Substitutions in a nanobody against dTDP-4-dehydrorhamnose 3,5-epimerase

The target is dTDP-4-dehydrorhamnose 3,5-epimerase from Aeromonas, an enzyme of rhamnose biosynthesis. The site is a patch of strands and neighbouring loops, and the binder is a 124-residue nanobody. Every structure here, and every gain, loss or neutral effect, is a computational estimate rather than a measurement.

Target sequence: MLTNCERSPTRWRKLDMVNTCYGCSLRSLMCDIREICEQKVKLSSYFPRNQKSASSHLILFRMDLSMQYSATSLAGVMILTPTTFSDHRGQFRECFRQAEFEQHCGNYPLVQDNLSRSVGGTLRGLHYQRCRPQGKLVQVISGTIFDVVVDIRPASPTYGKWLGCLLNAELGGLIWIPPGFAHGFYVVSDSADVFYRCSDYYHPGDEAAIRWDSPSLAIKWPLSEQRPLLLSDKDRLAPCFVAVL

Starting binder: QVQLVESGGGLVQAGGSLKVSCAASGRTISAYSMAWFRQAPGKEREFVSGITNFGRTYYADSVKGRFTISRDNTKNTVSLQMDSLKPEDTAVYYCAAAAIGYRDSDGNFYYNYWGQGTQVTVSS

Predicted structure:
């Protein structure tokens, strides 16, 4: 079950990740143009006979509220990009809608919300729970972080692989991290407020950590040259990840 | 949402220099990560250089020391200064932007928005 959930059911294995990420510029350009055209065609096909009036309101309403869900190179890890409305008073965005989340990420109840505030240079992680793994939906309310996930699912074809993304409050992006990953982040701004929703409760006796600088992971943290690195004793002394494949 | 238009391509002799620029519209790019990619004839598009919203830069090994990426958030532009050009640098150069991009353990960088490209030709 977890192995099947961790594998994308699409054909986005080795070639698609590499070609999609940096080597397939024509595909990326065609995706941008095709995405715009497909959205116009889809919205157009949703309008019955009076396309002029209905299509204008429906197109604006749907495009303005949609959350974009993007698969990543780690099966099950999703990047969520909200649509942001701006006017003279500020900004508005929808950050979570359960039905859409379940459709794209899986049927995970989000049962515990956590908020942390950290000063710049803080690194927290890499954390997981052994027997009660947590999924986490992570966003930044203030500041900017480099958020890292490591695939620790034993049968995963991407076991021991990681990705890192910049999440910032201005753009409002989120990352969904399914159960079976170790998680950490580094605060690149002067401070950051990180809000995340968990699919299972925190169990302190079940908590485990992997050292942030494990040589076998070789995570490329964007460490500051000016700020000291701030780690808890637990994170500093955590065991290194050992790749067994 | 954000639209990217490259300029500054052209023909240059080996050993010469050229600057390509990318003008962004529709959104202010101050919170975006920006990059340059290139695609030579018959090859896959490859990463050239990137710059984060907080100023950290990255370079492909093939261009490190010769190319310099910079951004100007007040002009809403990103530029690539290319020095000591070689015929192997001949390619279409694409500007890219990511609101929420990522890098993976294989060293790949992922971007959402792309320009149409500008041709750079380096003659021997």
């Amino acid at each position: 079950m977890l192995t099947n959930c961790e594998r994308s059911p699409t054909r986005w294995r080795k070639l698609d990740m590499v070609n999609t990420c940096y080597g397939c510029s024509l595909r990326s350009l065609m995706c941008d143009i095709r995405e715009i055209c497909e959205q116009k065609v889809k919205l157009s096909s949703y309008f019955p006979r009076n396309q002029k009036s209905a299509s204008s309101h429906l197109i604006l309403f749907r495009m303005d509220l949609s959350m974009q869900y993007s698969a990543t190179s780690l099966a099950g890890v999703m990047i969520l990009t909200p649509t942001t409305f701006s006017d003279h008073r500020g900004q508005f965005r929808e950050c979570f809608r359960q039905a859409e989340f379940e459709q794209h990420c899986g049927n995970y109840p989000l049962v515990q919300d956590n908020l942390s505030r950290s000063v710049g240079g803080t690194l927290r992680g890499l954390h997981y729970q052994r027997c009660r793994p947590q999924g986490k939906l992570v966003q930044v309310i203030s500041g900017t972080i480099f958020d890292v996930v490591v695939d620790i699912r034993p049968a995963s074809p991407t076991y021991g692989k990681w990705l890192g993304c910049l999440l910032n409050a201005e753009l409002g992006g989120l990352i969904w991290i399914p159960p079976g990953f170790a998680h950490g982040f580094y605060v690149v701004s002067d401070s950051a407020d990180v809000f995340y929703r968990c699919s299972d409760y925190y169990h302190p006796g079940d908590e485990a950590a992997i050292r942030w600088d494990s040589p076998s992971l070789a995570i490329k943290w964007p460490l500051s040259e000016q700020r000291p690195l701030l780690l808890s004793d637990k994170d500093r002394l955590a065991p290194c990840f050992v790749a067994v494949l | 949402q954000v639209q990217l238009v490259e300029s500054g391509g052209g023909l240059v002799q080996a050993g010469g220099s050229l600057k390509v620029s990318c003008a962004a519209s529709g959104r202010t790019i101050s919170a975006y990560s920006m990059a340059w990619f290139r695609q030579a004839p018959g090859k896959e598009r490859e990463f050239v250089s990137g710059i984060t919203n907080f100023g950290r830069t990255y370079y492909a090994d093939s261009v490190k020391g010769r190319f310099t990426i910079s951004r100007d958030n007040t002009k809403n532009t990103v530029s690539l200064q290319m020095d000591s050009l070689k015929p192997e640098d001949t390619a279409v150069y694409y500007c890219a932007a990511a609101a929420i991009g990522y890098r993976d353990s294989d060293g790949n960088f992922y971007y959402n928005y792309w320009g149409q490209g500008t041709q750079v030709t380096v003659s021997s």

Numbering is sequential along each chain, and all substitutions are in the binder. Initially, CDR1 lies by target Leu171, CDR2 by target Leu166 and Pro222, and CDR3 along the target strand that includes Trp162 and Gly164. Each trial is compared with the working design, the best so far.

1. The binder is changed by Asn108Thr and Tyr113Ser, and impaired binding is predicted. Neither CDR3 position holds a steady target contact before or after, so the effect is probably indirect. The binder shifts, its Ser30 gaining a hydrogen bond to target Glu170 while its Phe54 leaves target Pro222. The starting design stays.

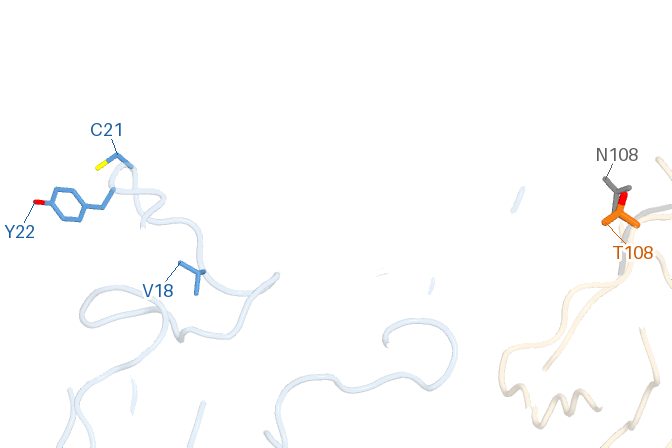
Asn108Thr with target Val18, Cys21 and Tyr22, showing the old side chain in gray, the new in orange and target residues in blue. Throughout, dashed lines are the polar contacts of just the one model drawn; the description keeps to bonds found in a majority of the models.

2. If the binder takes on Arg56Ile and Tyr102Pro, its predicted engagement is greatly impaired. No reliable complex emerges. In CDR2, isoleucine cannot reproduce Arg56's hydrogen bond to the backbone of target Leu223. In CDR3, proline removes a ring that rests against target Thr72, Ile79, Leu163 and Cys165. Either loss could be responsible, and both substitutions are dropped.

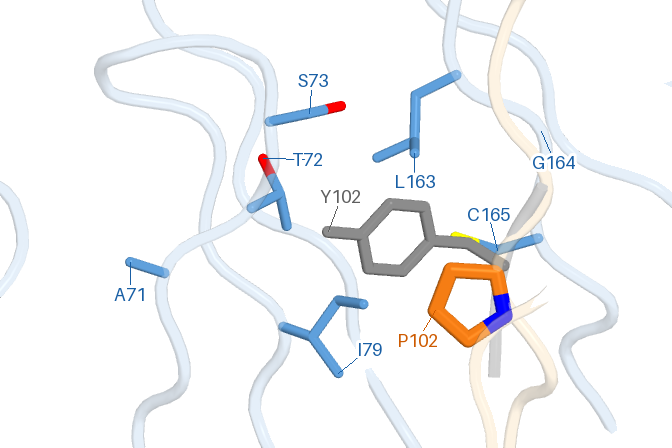
Tyr102Pro with target Thr72, Ser73, Ile79, Leu163 and Cys165.

3. For Ile100Leu with Phe109Trp, the computed binding outlook is neutral. In CDR3, Leu100 keeps target Ile79 and Gly173 and trades Thr81 for Cys165 and Leu167, suggesting that this greasy patch accepts either branched shape. Binder position 109 has no lasting contact with either ring. The working design is unchanged.

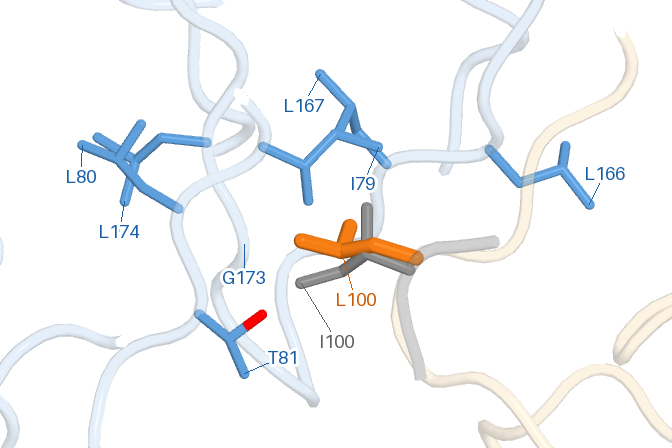
Ile100Leu with target Ile79, Thr81, Leu167 and Gly173.

4. Tyr32Phe and Ser105Pro, compared with the working design, produce far looser predicted binding. The binder can no longer be placed reliably. Ser105 in CDR3 pairs its backbone with target Trp162 and adds a side-chain hydrogen bond, whereas proline has neither an amide hydrogen nor a hydroxyl. That seems more disruptive than removing the hydroxyl of Tyr32, beside target Leu171, though neither is tested alone. Both are discarded.

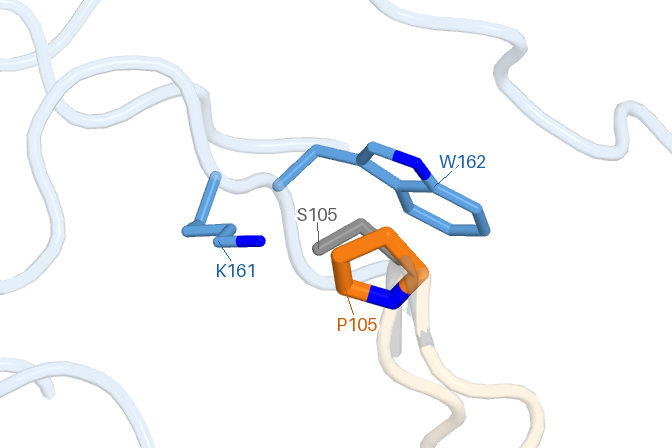
Ser105Pro with target Lys161 and Trp162.

5. The binder receives Thr52Asp and Asp104Lys, and a large impairment is predicted. No dependable arrangement is found. Thr52 in CDR2 contacts target Leu166, a hydrophobic neighbour that probably suits a carboxylate poorly. Asp104 in CDR3 only grazes the target, but reversing its charge could also matter. Neither is kept.

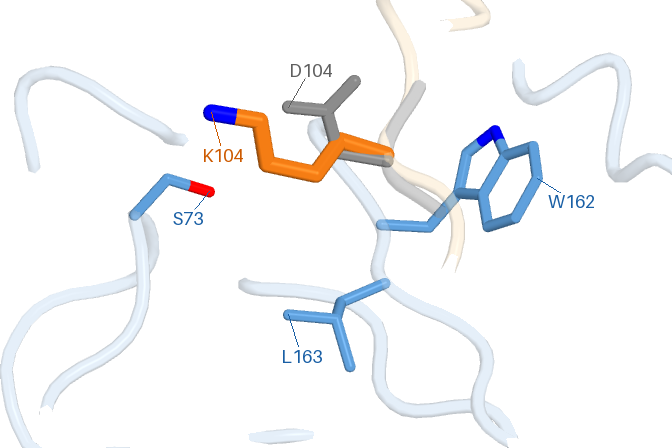
Asp104Lys with target Ser73, Trp162 and Leu163.

6. With Gly101Met and Arg103Tyr in CDR3, engagement is expected to be greatly enhanced. Gly101 hardly reaches the target, whereas Met101 lies against target Leu166 and forms a backbone hydrogen bond with it. Tyr103 retains arginine's contacts with target Phe146, Trp162, Gly164 and Lys220, and adds a hydrogen bond to the Lys220 backbone. As the binder shifts, its Asp104 engages target Ser73 and Leu163, while its Phe54 leaves target Pro222. Fuller hydrophobic cover and extended backbone pairing plausibly explain the gain. The pair shares the credit and enters the working design.

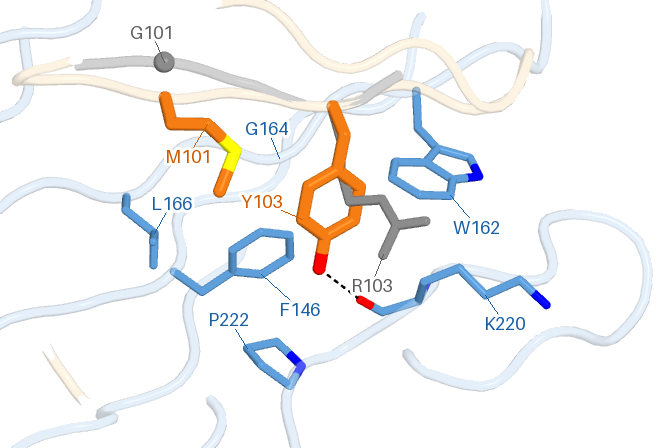
Arg103Tyr and Gly101Met with target Phe146, Trp162, Gly164, Leu166 and Lys220.

7. For Met101Trp with Tyr110Leu, the modelled binding outlook is strongly negative. Trp101 keeps its hold on target Leu166 and reaches Phe146, but binder Tyr103 loses Phe146 and its hydrogen bond to target Lys220. The bulky indole may crowd out its neighbour. Binder position 110, in CDR3, remains marginal to the interface. Met101 and Tyr110 stay.

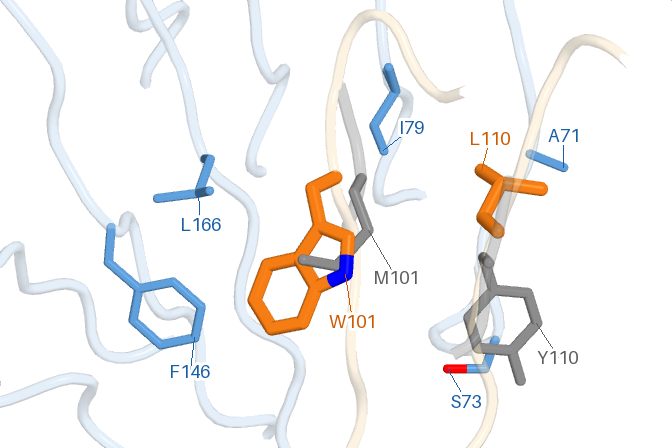
Met101Trp and Tyr110Leu with target Ser73, Ile79, Phe146 and Leu166.

8. Ser30Val and Tyr110Thr, set against the working design, give much looser computed binding. The model finds no trustworthy complex. Ser30 in CDR1 merely brushes target Glu170, as Tyr110 does target Ser73, so the contacts do not explain the result. Both are dropped.

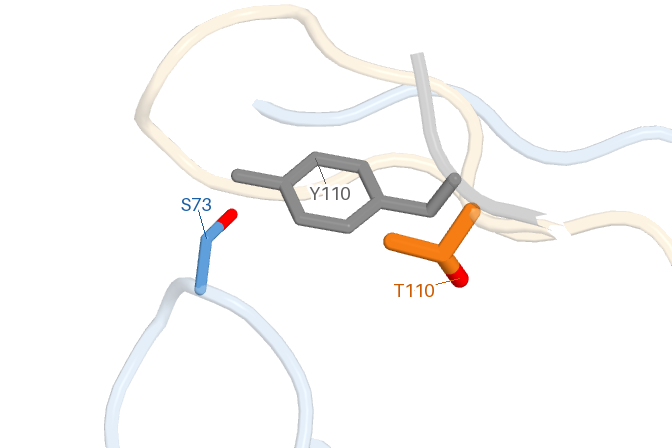
Tyr110Thr, laid onto the earlier design's position, with target Ser73.

9. The binder is changed by Asn53His and Phe54Tyr in CDR2, and enhanced binding is predicted. Asn53 only skims target Thr144 and Asn168, while His53 sits against both and hydrogen-bonds to Thr144. Tyr54 preserves the contacts with target Leu166 and Val188. The polar imidazole ring appears to suit this polar edge, although its contribution is not isolated. Both are carried forward.

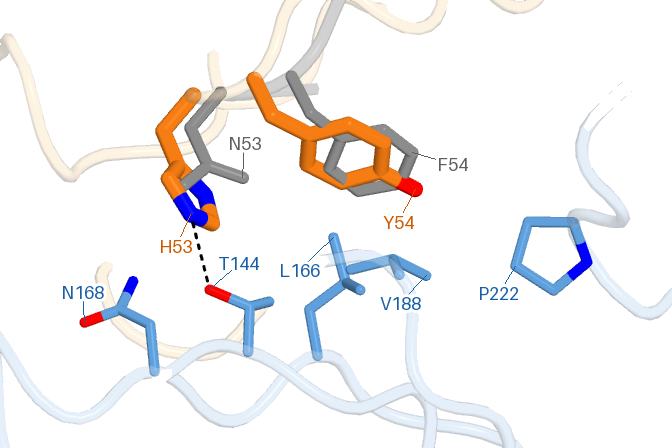
Phe54Tyr and Asn53His with target Thr144, Leu166, Asn168 and Val188.

10. If the binder takes on Asp104Tyr and Tyr110Thr, its engagement will likely be severely impaired, by prediction. Tyr104 takes up contact with target Thr72 and a hydrogen bond to the Ser73 backbone, just the interactions that binder Tyr102 loses. The rings may compete for space. Thr110 makes no lasting contact, but it also features in trial 8 and may contribute. The working design stands.

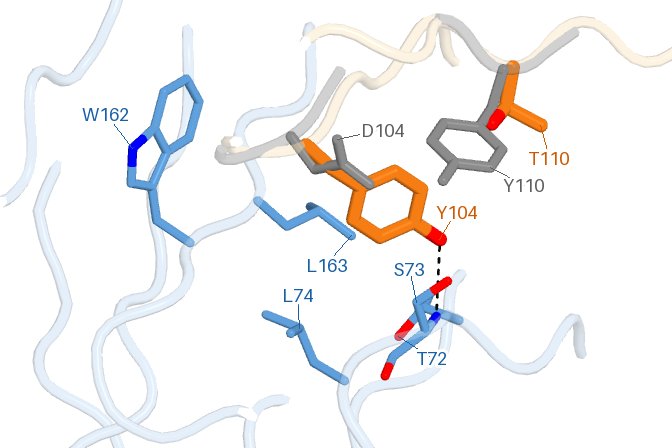
Asp104Tyr and Tyr110Thr with target Thr72, Ser73 and Leu163.

11. For Arg56Trp with Asp104Asn, the predicted binding outlook is sharply negative. Trp56 touches target Val188 and Pro222 but lacks arginine's hydrogen bonds to the Pro222 and Leu223 backbone. The binder moves, separating its His53 from target Thr144 and breaking its Ala31 hydrogen bond to target Asn168. Asn104 keeps aspartate's contacts, which points toward position 56, though the lost charge at 104 may count too. Neither is retained.

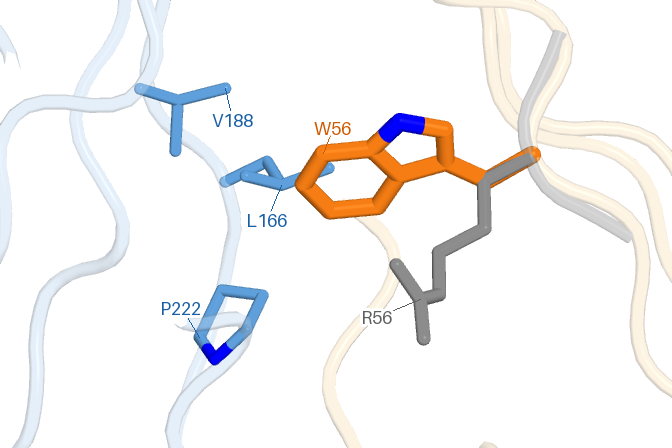
Arg56Trp, with the old binder laid onto the new position, and target Leu166, Val188 and Pro222.

12. His53Arg and Tyr103Lys, relative to the working design, produce far looser modelled binding. Arg53 loses target Thr144. Lys103 keeps target Phe146 and Gly164 but gives up Trp162 and Lys220, perhaps because it lacks the flat face that tyrosine and arginine share. CDR1 also loses contacts with target Asn168, Glu170 and Leu171. Both are discarded.

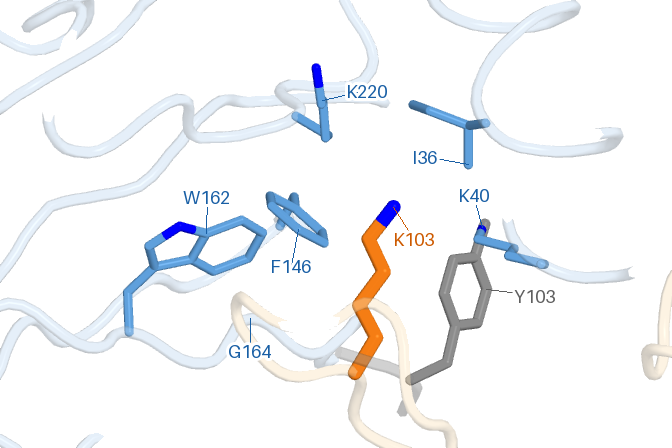
Tyr103Lys, with the old binder laid onto the new position, and target Phe146, Trp162, Gly164 and Lys220.

13. The binder receives Tyr32Thr and Tyr58Asp, and the prediction is a large impairment. No credible placement results. Threonine may be too short to replace the CDR1 ring against target Leu171. Tyr58 in CDR2 has only glancing contact with target Pro222, leaving its role unclear. Both tyrosines stay.

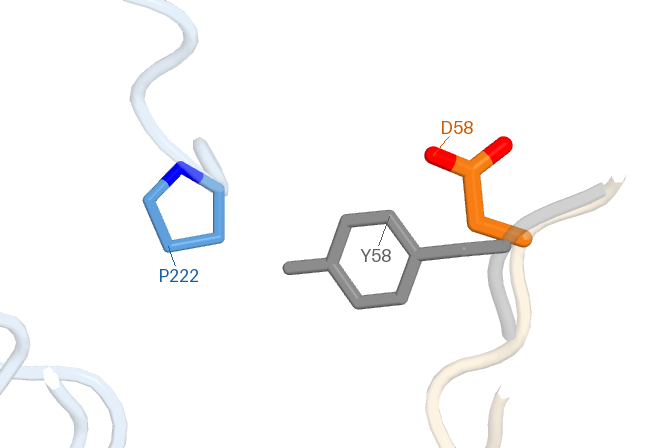
Tyr58Asp, laid onto the earlier design's position, with target Pro222.

14. With Tyr103Ser and Asp104Tyr, engagement is expected to be heavily impaired. Ser103 keeps only the backbone pairing with target Gly164, presumably leaving Phe146 and Trp162 less well covered. Tyr104 spreads toward target Lys161 and loses the hydrogen bond to Ser73, while binder Asp106 loses its salt bridge to Lys161. Neither is kept.

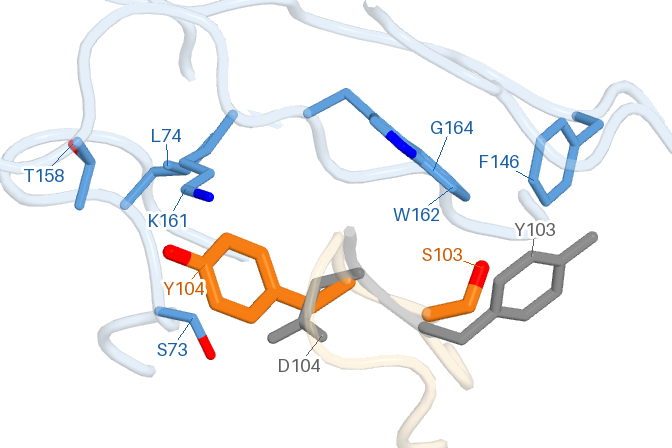
Tyr103Ser and Asp104Tyr with target Ser73, Phe146, Lys161, Trp162 and Gly164.

The best design comes from trial 9 and carries Asn53His, Phe54Tyr, Gly101Met and Arg103Tyr. It is predicted to bind far better than the start, and its interface is modelled with confidence.

Final binder: QVQLVESGGGLVQAGGSLKVSCAASGRTISAYSMAWFRQAPGKEREFVSGITHYGRTYYADSVKGRFTISRDNTKNTVSLQMDSLKPEDTAVYYCAAAAIMYYDSDGNFYYNYWGQGTQVTVSS

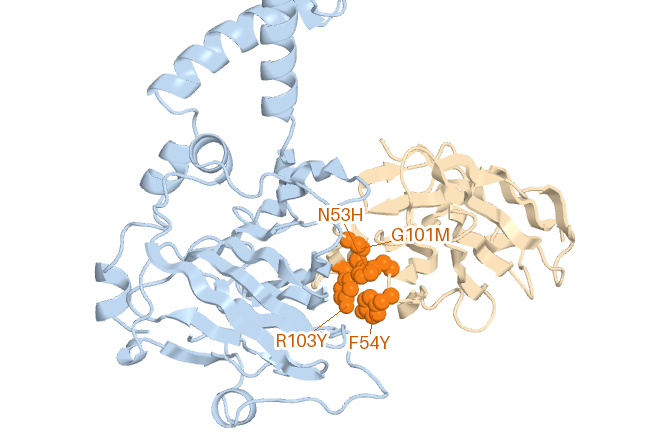
The final complex, with the target in pale blue, the binder in pale orange and side chains that differ from the start as orange spheres.

The predictions favor a CDR3 whose backbone at 101, 103 and 105 pairs with target Leu166, Gly164 and Trp162. Its preferred side chains are branched and hydrophobic at 100, methionine at 101, tyrosine at 102 and 103, and small and polar at 105. Aspartates at 104 and 106 serve target Ser73 and Lys161. Elsewhere, the favored binder has Tyr32 against target Leu171, His53 bonding to target Thr144, Thr52 and a ring at 54 over target Leu166, and Arg56 reaching the target backbone at Pro222 and Leu223.

Because the substitutions come in pairs, the warnings are tentative. The predictions disfavor prolines at 102 and 105, oversized rings at 101 and 104, a negative charge at 52, and losing Arg56 or the broad side chain at 103. Even Tyr110 and Tyr113, with little or no target contact, appear safer left alone.